# Reading a Helical Interface, One Mutation at a Time

The target was the response regulator from Acidobacteriota bacterium, in a sequence that may be just one domain of it, and the binder was a 68-residue miniprotein.

Target sequence: MGLRPSGCLLGRRRGSSVMERPTVLLVEDNRLLRWCVSCALNSGGCSVLAPETVEEALRLMPGQKFNVLVTDCRLTDGHDGFEILARIREQYPQISSILISAESDPQLTMRAQQAGFNVIIEKPCPVAEIVGAVHALAGVTP

Starting binder sequence, the first working design: MSEKEQKDATILALALVMADLITRGEELILSEVIRRTKETLKDDGIVISDEFIEKITSKTFNELMKHQ

Structure prediction before any mutation:
């Protein structure tokens, strides 16, 4: 397994010269995958909130500052990642965002850019790619 | 490496292995997960005894699977 330099097993444990750990909102329906991605992000120096629902996150964290949203494109509860970004930006207009999708067609890419997603990652992907994208968006150097 | 550092590295390697398997739609089989976790640590140059890796991986995996 090829690991990227931006926060994998050898690279990073916790935040380095950057003042605070970037705060990531992770929206992932699969409980095991949510745990896995959270572990990797925490090890890469991020603070992770991984609620089961977007509404729960918004209700519980008034005044919490999120630096990066990581969301699946489709969620089993009937929401999608586009809706989530729109709602999150009402409270966190400067949040950077990553869309994770099983699809890679050009129409999805264009729609995601128009909605304001900064990065689109196609599944399956190494978790290191997600961690690296978070670091790049949060301004964390390896 | 301290025992805590070895545990943390093992758990991270396990998480990376499981995420890869889950996103590929593959079955989570403990013996295969252990094997891949050892490979991941070895490929990154992290020296931890096989016995320690097997113990931590098995314990963590079994705890995670209780909720399935």
């Amino acid at each position: 397994m090829g690991l990227r330099p931006s926060g994998c097993l050898l690279g990073r444990r916790r935040g380095s010269s950057v003042m605070e750990r970037p705060t990531v909102l992770l929206v992932e329906d699969n409980r095991l995958l949510r745990w896995c991605v959270s572990c990797a992000l925490n090890s890469g120096g991020c603070s992770v909130l991984a609620p089961e629902t977007v509404e729960e996150a918004l209700r519980l964290m008034p005044g919490q500052k999120f630096n990066v949203l990581v969301t699946d494109c489709r969620l089993t509860d009937g929401h999608d990642g586009f809706e989530i970004l729109a709602r999150i930006r009402e409270q966190y207009p400067q949040i950077s965002s990553i869309l994770i999708s099983a699809e890679s067609d050009p129409q999805l890419t264009m729609r995601a850019q128009q909605a304001g997603f900064n990065v689109i990652i196609e599944k399956p992907c190494p978790v290191a790619e997600i961690v690296g994208a978070v670091h790049a968006l949060a301004g964390v150097t390896p | 490496m301290s025992e805590k550092e070895q545990k943390d590295a093992t758990i991270l390697a396990l998480a990376l292995v499981m995420a890869d398997l889950i996103t590929r739609g593959e079955e989570l089989i403990l013996s295969e997960v252990i094997r891949r976790t050892k490979e991941t640590l070895k490929d990154d140059g992290i020296v931890i005894s096989d016995e320690f890796i097997e113990k931590i991986t098995s314990k963590t995996f079994n705890e995670l699977m209780k909720h399935q």

Nobody measured binding here: every structure and every outcome in this talk was computed by a structure prediction model.

## Round 1: leucine 12 to alanine

The first mutation shortened a side chain in the binder's first helix, leucine 12 to alanine. Computed against the working design, it was strongly negative for predicted binding.

In the working design, the binder's Leu12 sat against the target's Leu9, Ala40 and Ser43. Alanine kept only a marginal touch on Ser43, and the modelled pose shifted. The likely reason is lost size: alanine is still nonpolar, but too short to fill the space leucine had occupied. The mutation was dropped, and leucine stayed.

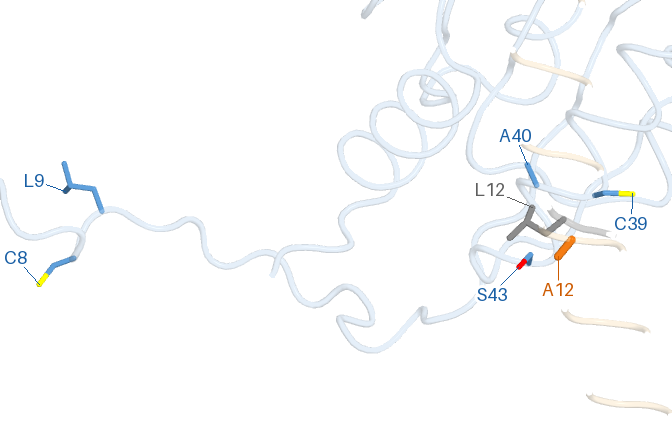
Close-up of leucine 12 to alanine, with the old side chain in gray, the new one in orange and the target's residues, including Leu9, Ala40 and Ser43, in blue. Dashes in these pictures mark polar contacts in a single prediction; some don't hold up in repeat predictions, and the text doesn't count them.

## Round 2: leucine 16 to proline, with leucine 64 to proline

Two mutations came together, leucine 16 to proline in the first helix and leucine 64 to proline in the third. Predicted binding by the double variant trailed that of the working design by a wide margin.

Before the change, the binder's Leu16 rested on the target's Leu9 and Val127. Leu64 lay against Trp35 and made a hydrogen bond to Arg31 through its own backbone. With both prolines in place, the model gave no pose it could stand behind, so there are no new contacts to read. Proline usually disrupts the interior of a helix, which may explain the loss, but this round could not say which of the two did the harm. Neither was kept.

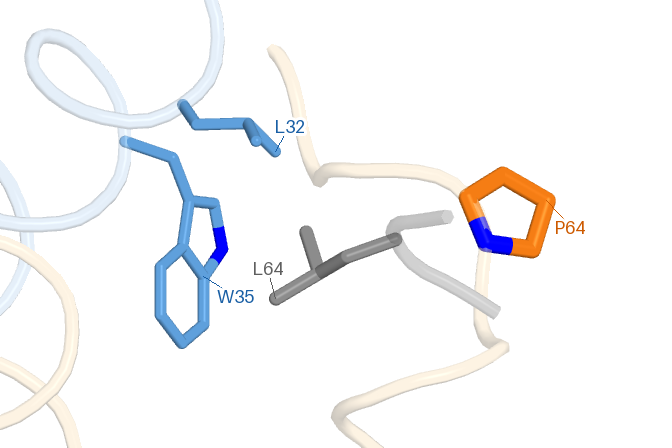
Close-up of leucine 64 to proline, with the variant laid onto the earlier design's pose, near the target's Leu32 and Trp35.

## Round 3: alanine 15 to phenylalanine

Next came a much larger side chain in the first helix, alanine 15 to phenylalanine. Once it was introduced, the predicted interaction between binder and target weakened greatly.

The binder's Ala15 had nestled against Trp35, Cys36 and Cys39 of the target. Phenylalanine is nonpolar too, and one might expect an aromatic ring to enjoy the company of a tryptophan. Yet the model no longer placed the binder with any confidence. The inference is about bulk: where alanine already touched three target residues, there was probably little room for a ring. Alanine 15 remained in the working design.

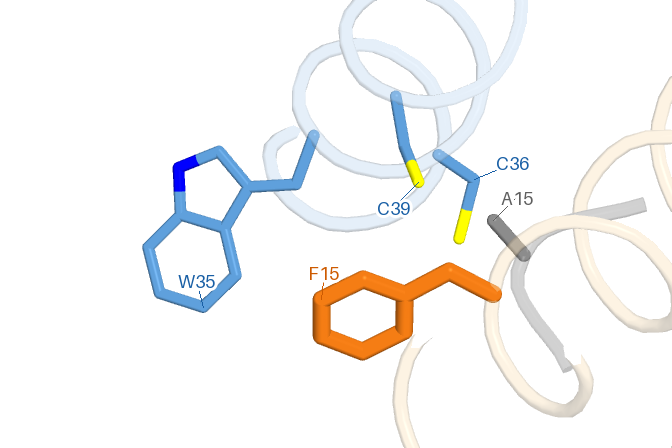
Close-up of alanine 15 to phenylalanine, with the target's Trp35, Cys36 and Cys39.

## Round 4: leucine 64 to proline

This round took one half of the earlier pair by itself, leucine 64 to proline in the third helix. Computed against the working design, it was strongly negative for predicted binding.

Leu64 offered the target two things: its side chain against Trp35 and its backbone hydrogen bond to Arg31. Again, the proline variant produced no trustworthy pose. So this one mutation was enough to spoil the prediction, probably because proline fits badly within a helix. That clarifies round 2 only in part, since the effect of proline at position 16 was never seen alone. Leucine 64 was retained.

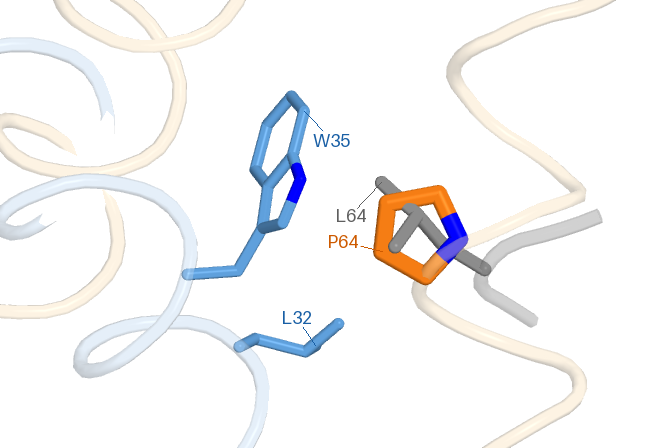
Close-up of leucine 64 to proline, with the target's Leu32 and Trp35.

## Round 5: leucine 12 to histidine

Back at position 12, the mutation was leucine 12 to histidine, which brings a ring and polar character. Predicted binding by this variant trailed that of the working design, a clear loss though not among the largest.

His12 still lay against the target's Ala40 and Ser43, and it gained a hydrogen bond to Ser43. What vanished was the contact with Leu9. A plausible reading is that one polar interaction did not make up for replacing a greasy side chain at a partly greasy site. A new hydrogen bond is easy to admire in a model, but it has to be weighed against what was given up for it. Leucine 12 stayed.

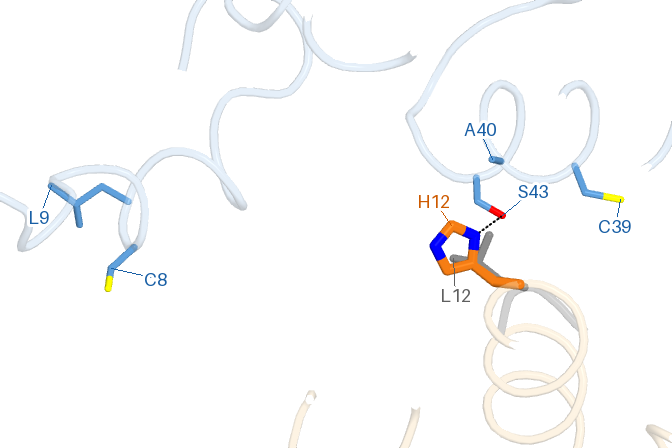
Close-up of leucine 12 to histidine, with target residues including Leu9, Ala40 and Ser43.

## Round 6: leucine 12 to lysine, with aspartate 44 to phenylalanine

Here leucine 12 to lysine, in the first helix, was paired with aspartate 44 to phenylalanine, in the second. Once both were introduced, the predicted interaction weakened, again plainly rather than drastically.

Lys12 kept little more than a graze of the target's Ser43. Asp44 had touched Leu3 and Leu9, while Phe44 found no lasting partner. Elsewhere, the binder's Asp20 gained a side-chain hydrogen bond to the backbone of Val127, but Leu16 exchanged Val127 for Ala40, Thr23 let go of Pro124, and Thr60 let go of Trp35. A charged lysine is a doubtful stand-in for leucine beside nonpolar residues, though the pairing prevents laying the loss on either mutation. Both were discarded.

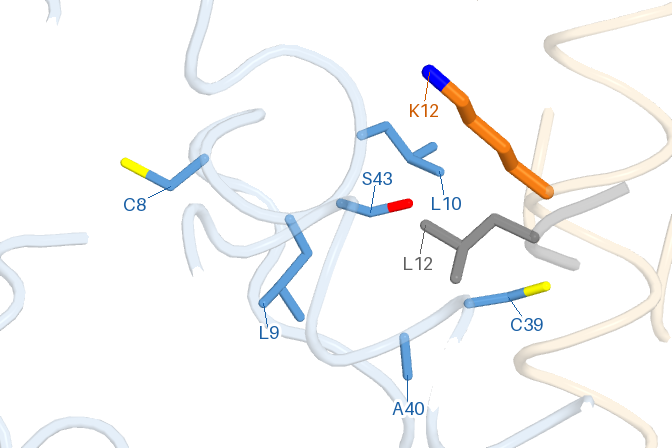
Close-up of leucine 12 to lysine, with target residues including Leu9, Ala40 and Ser43.

## Round 7: leucine 12 to valine, with alanine 19 to valine

Two positions in the first helix changed together: leucine 12 to valine and alanine 19 to valine. Computed against the working design, the pair was strongly negative for predicted binding.

Val12 held on to Ser43 but lost Leu9 and Ala40. Val19 did the opposite: where Ala19 had met only Cys36, valine reached Leu33, Cys36, Val37 and Val127. Met18 also picked up Cys36, while Ala15 lost Trp35. More contact at position 19 therefore came with a much poorer prediction overall. Perhaps the larger side chain there disturbed its neighbours, but the shorter one at 12 changed at the same time, so the blame can't be divided. The working design was left as it was.

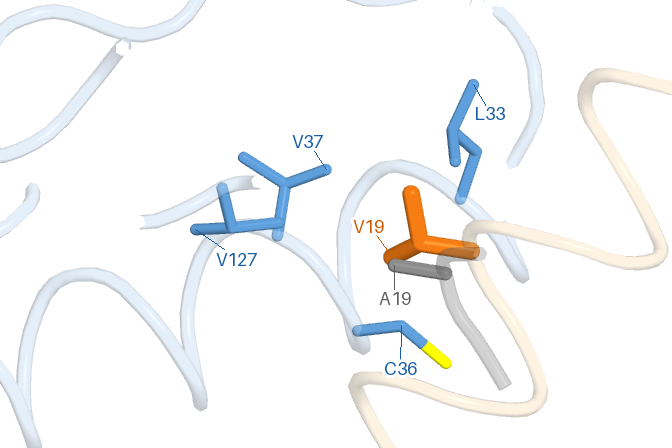
Close-up of alanine 19 to valine, with the target's Leu33, Cys36, Val37 and Val127.

## Round 8: glutamate 5 to leucine

The next mutation lay near the start of the first helix, glutamate 5 to leucine. Predicted binding by this variant resembled that of the working design.

Glu5 had no steady contact with the target, and Leu5 had none either. Exchanging a negative charge for a nonpolar side chain is a drastic change in chemistry, but chemistry needs a partner to matter at an interface. The flat result fits that simple idea. With no gain to justify it, the mutation was not carried forward.

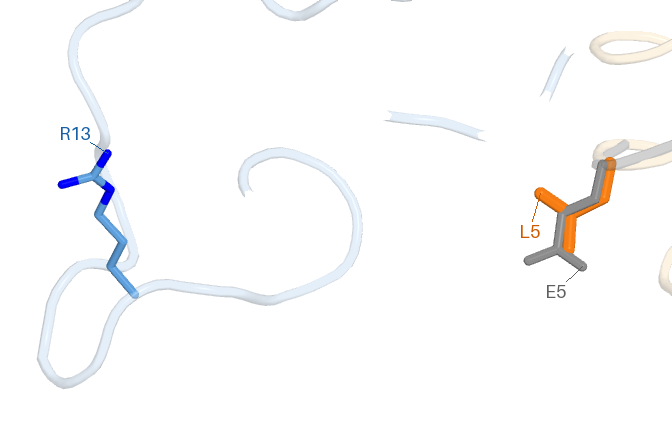
Close-up of glutamate 5 to leucine, with the target's Arg13.

## Round 9: isoleucine 22 to tyrosine

Further along the first helix, the mutation was isoleucine 22 to tyrosine. Once it was introduced, the predicted interaction weakened greatly.

Ile22 had been wedged against two leucines of the target, Leu32 and Leu33. Tyr22 kept Leu32, lost Leu33, and turned to Asn30, which it both touched and hydrogen-bonded. Around it, Thr23 lost Leu33 and Pro124, and Gln68 lost Leu32, while Leu14 gained Trp35. The larger, more polar tyrosine was probably a poor match for a spot lined by leucines, and its new hydrogen bond did not rescue the prediction. Isoleucine 22 was kept.

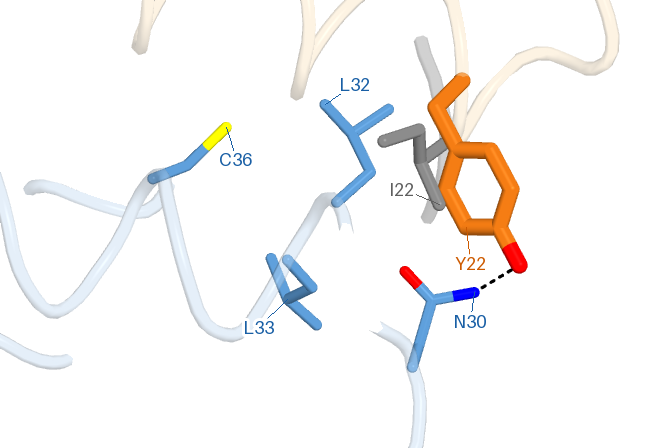
Close-up of isoleucine 22 to tyrosine, with the target's Asn30, Leu32, Leu33 and Cys36.

## Round 10: aspartate 44 to glutamine

Position 44, in the second helix, returned on its own as aspartate 44 to glutamine. Computed against the working design, this one was flat for predicted binding.

Asp44 had brushed the target's Leu3 and Leu9. Gln44 made no steady contact, and the modelled pose shifted, yet the outcome hardly moved. Aspartate's charge had no obvious use beside two leucines, which may be why losing it cost so little. The contacts alone do not settle the matter. Aspartate 44 stayed in the working design.

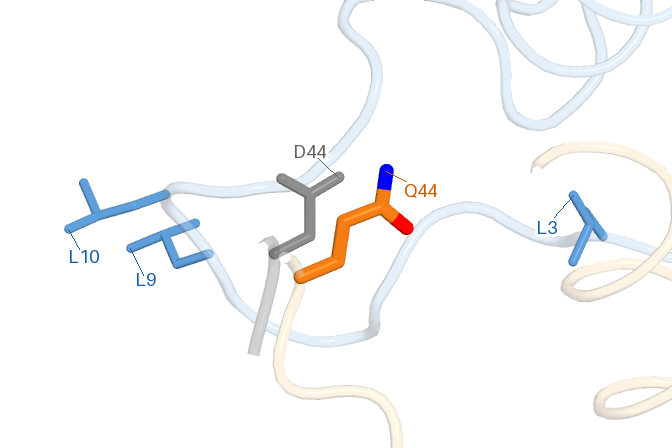
Close-up of aspartate 44 to glutamine, with the target's Leu3, Leu9 and Leu10.

## Round 11: alanine 15 to leucine

At position 15, the mutation was now alanine 15 to leucine, which is bulkier than alanine but has no ring. Predicted binding by this variant trailed that of the working design by a wide margin.

As with phenylalanine, the model offered no dependable pose, so the fate of Ala15's contacts with Trp35, Cys36 and Cys39 can't be traced. Still, two nonpolar replacements of different shape had now failed in the same way. Size is the property they share, and it remains the likeliest culprit. Alanine 15 was retained once more.

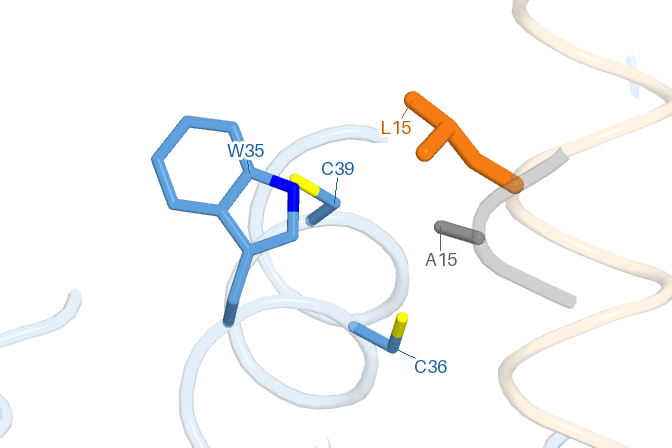
Close-up of alanine 15 to leucine, with the target's Trp35, Cys36 and Cys39.

## Round 12: arginine 24 to tyrosine

Toward the end of the first helix, the mutation was arginine 24 to tyrosine. Once it was introduced, the predicted interaction between binder and target strengthened.

The contacts are surprisingly quiet about why. Arg24 had rested on the target's Pro124, and so did Tyr24. Its neighbour Thr23 even lost Leu33. One possible reason is that an aromatic ring often pairs well with proline, whereas arginine's charge had no partner evident here. Tyrosine 24 was carried forward, and every later round was built on it.

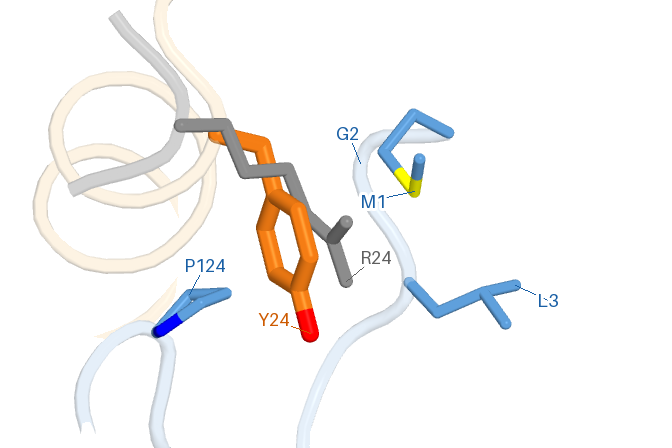
Close-up of arginine 24 to tyrosine, with target residues including Leu3 and Pro124.

## Round 13: threonine 23 to methionine

Right beside the new tyrosine, the mutation was threonine 23 to methionine. Computed against the working design, it was positive for predicted binding.

Thr23 had touched only Pro124 by this stage. Met23 reached Leu33, Lys123, Pro124 and Cys125 of the target. Tyr24 also gained Cys125, and the binder's Ile46 gained Leu9. The likely explanation is that methionine's longer, nonpolar side chain could cover ground that threonine could not. Methionine 23 joined tyrosine 24 in the working design.

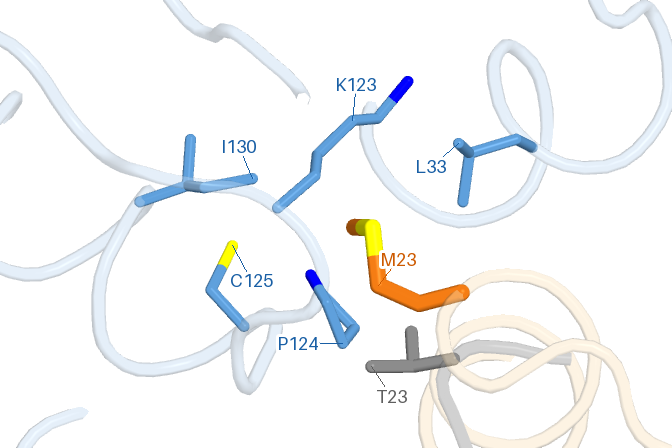
Close-up of threonine 23 to methionine, with target residues including Leu33, Lys123, Pro124 and Cys125.

## Round 14: alanine 19 to methionine, with methionine 23 to leucine

Two first-helix positions changed here: alanine 19 to methionine and methionine 23 to leucine. Predicted binding by the double variant trailed that of the working design by a wide margin.

Ala19 now touched Cys36 and Val127, and Met19 kept both while adding Val37. Leu23, however, held only Leu33, giving up Lys123, Pro124 and Cys125. Leucine is nonpolar like methionine but shorter, which may account for the lost reach. Whether that or the added bulk at 19 mattered more can't be told from the pair. Alanine 19 and methionine 23 both stayed.

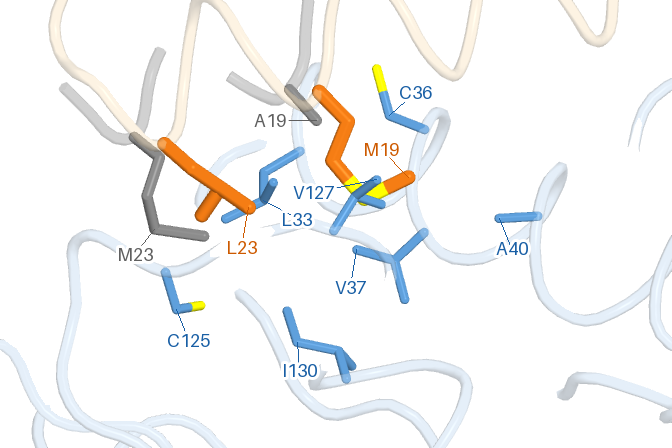
Close-up of methionine 23 to leucine and alanine 19 to methionine, with target residues including Leu33, Cys36, Val37, Cys125 and Val127.

## Round 15: alanine 19 to glycine, with glutamate 39 to glutamine

This pair joined alanine 19 to glycine, in the first helix, with glutamate 39 to glutamine, in the second. Once both were introduced, the predicted interaction strengthened.

Gly19 made only faint contact with the target's Leu33, Cys36 and Val127. Next door, Asp20 gained contact with Pro126 and a side-chain hydrogen bond to the backbone of Val127. Position 39 had no steady target contact before or after. The smaller residue at 19 may have let the helix settle more favourably, but that is a guess, and the shared credit can't be split. Both mutations were carried forward.

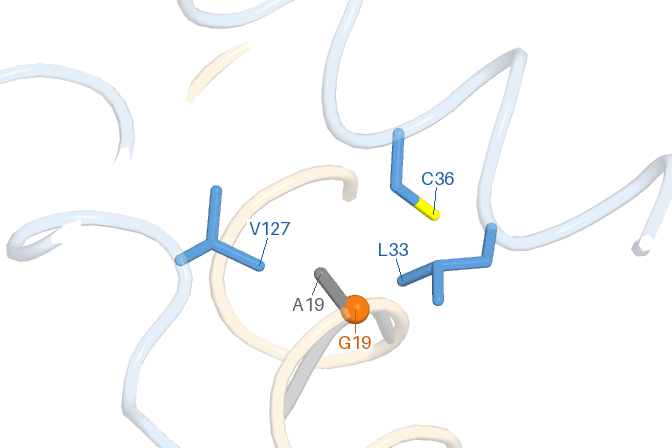
Close-up of alanine 19 to glycine, with the target's Leu33, Cys36 and Val127.

## Round 16: alanine 15 to leucine

The improved background then met a familiar mutation, alanine 15 to leucine. Computed against the working design, it was strongly negative for predicted binding.

This time there was a pose to examine. Leu15 kept Cys39 but lost Trp35 and Cys36. Ile11 and Thr60 also lost Trp35, and the backbone hydrogen bond from Leu64 to Arg31 disappeared. The extra bulk probably pushed the surrounding contacts apart. Alanine 15 stayed.

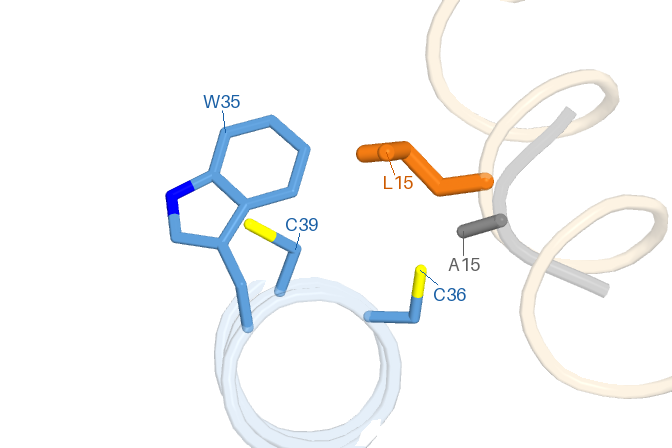
Close-up of alanine 15 to leucine, with the target's Trp35, Cys36 and Cys39.

## The final design

The best design overall was the one from round 15. It carried tyrosine 24, methionine 23, glycine 19 and glutamine 39, and its predicted binding was far better than that of the starting design.

Final binder sequence: MSEKEQKDATILALALVMGDLIMYGEELILSEVIRRTKQTLKDDGIVISDEFIEKITSKTFNELMKHQ

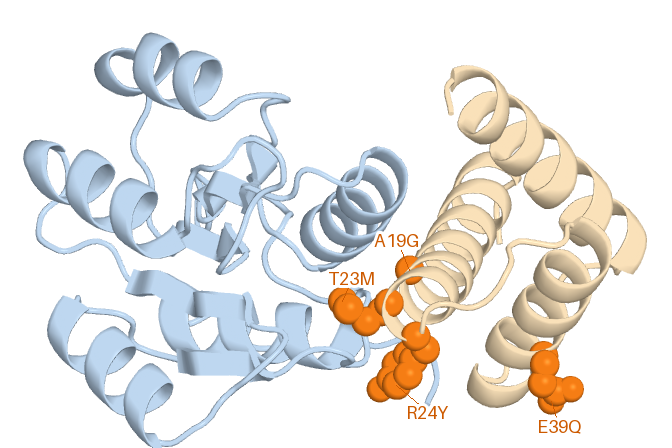
The whole final complex, with the target in pale blue, the binder in pale orange and the side chains that differ from the start as orange spheres.

## What this target wants from a binder

The predictions favor a first helix that carries most of the interface, with a close fit in its middle and longer side chains near its end.

At position 15, they favor alanine: phenylalanine failed once and leucine twice beside Trp35, Cys36 and Cys39. Position 19 also seems to prefer something small. Glycine was in an improved pair, while valine and methionine were in losing ones, but no mutation there was tested alone.

Position 12 favors leucine, facing Ala40 and Ser43. Alanine and histidine each did worse alone, and lysine and valine did worse in company. Position 22 favors isoleucine against Leu32 and Leu33, at least over tyrosine. At position 23, long, nonpolar methionine beat threonine across Leu33, Lys123, Pro124 and Cys125; leucine's failure came in a pair. At position 24, tyrosine was preferred to arginine near Pro124.

From the third helix, Leu64 contributes contact with Trp35 and a backbone hydrogen bond to Arg31, and proline there is best avoided. Ile11 and Thr60 also meet Trp35 in the final model, but neither was varied.

Position 44 looks forgiving. Glutamine changed little, although the final model does show a salt bridge from Asp44 to the target's Arg4, and its worth was not tested. Position 5, away from the target, offered nothing to gain from leucine.

The broader lesson is to match size before counting contacts. Valine 19 touched more of the target in a losing pair, glycine 19 touched it only faintly in a winning one, and new hydrogen bonds at positions 12 and 22 did not offset the nonpolar contacts lost. Whether a real binder would agree remains unknown.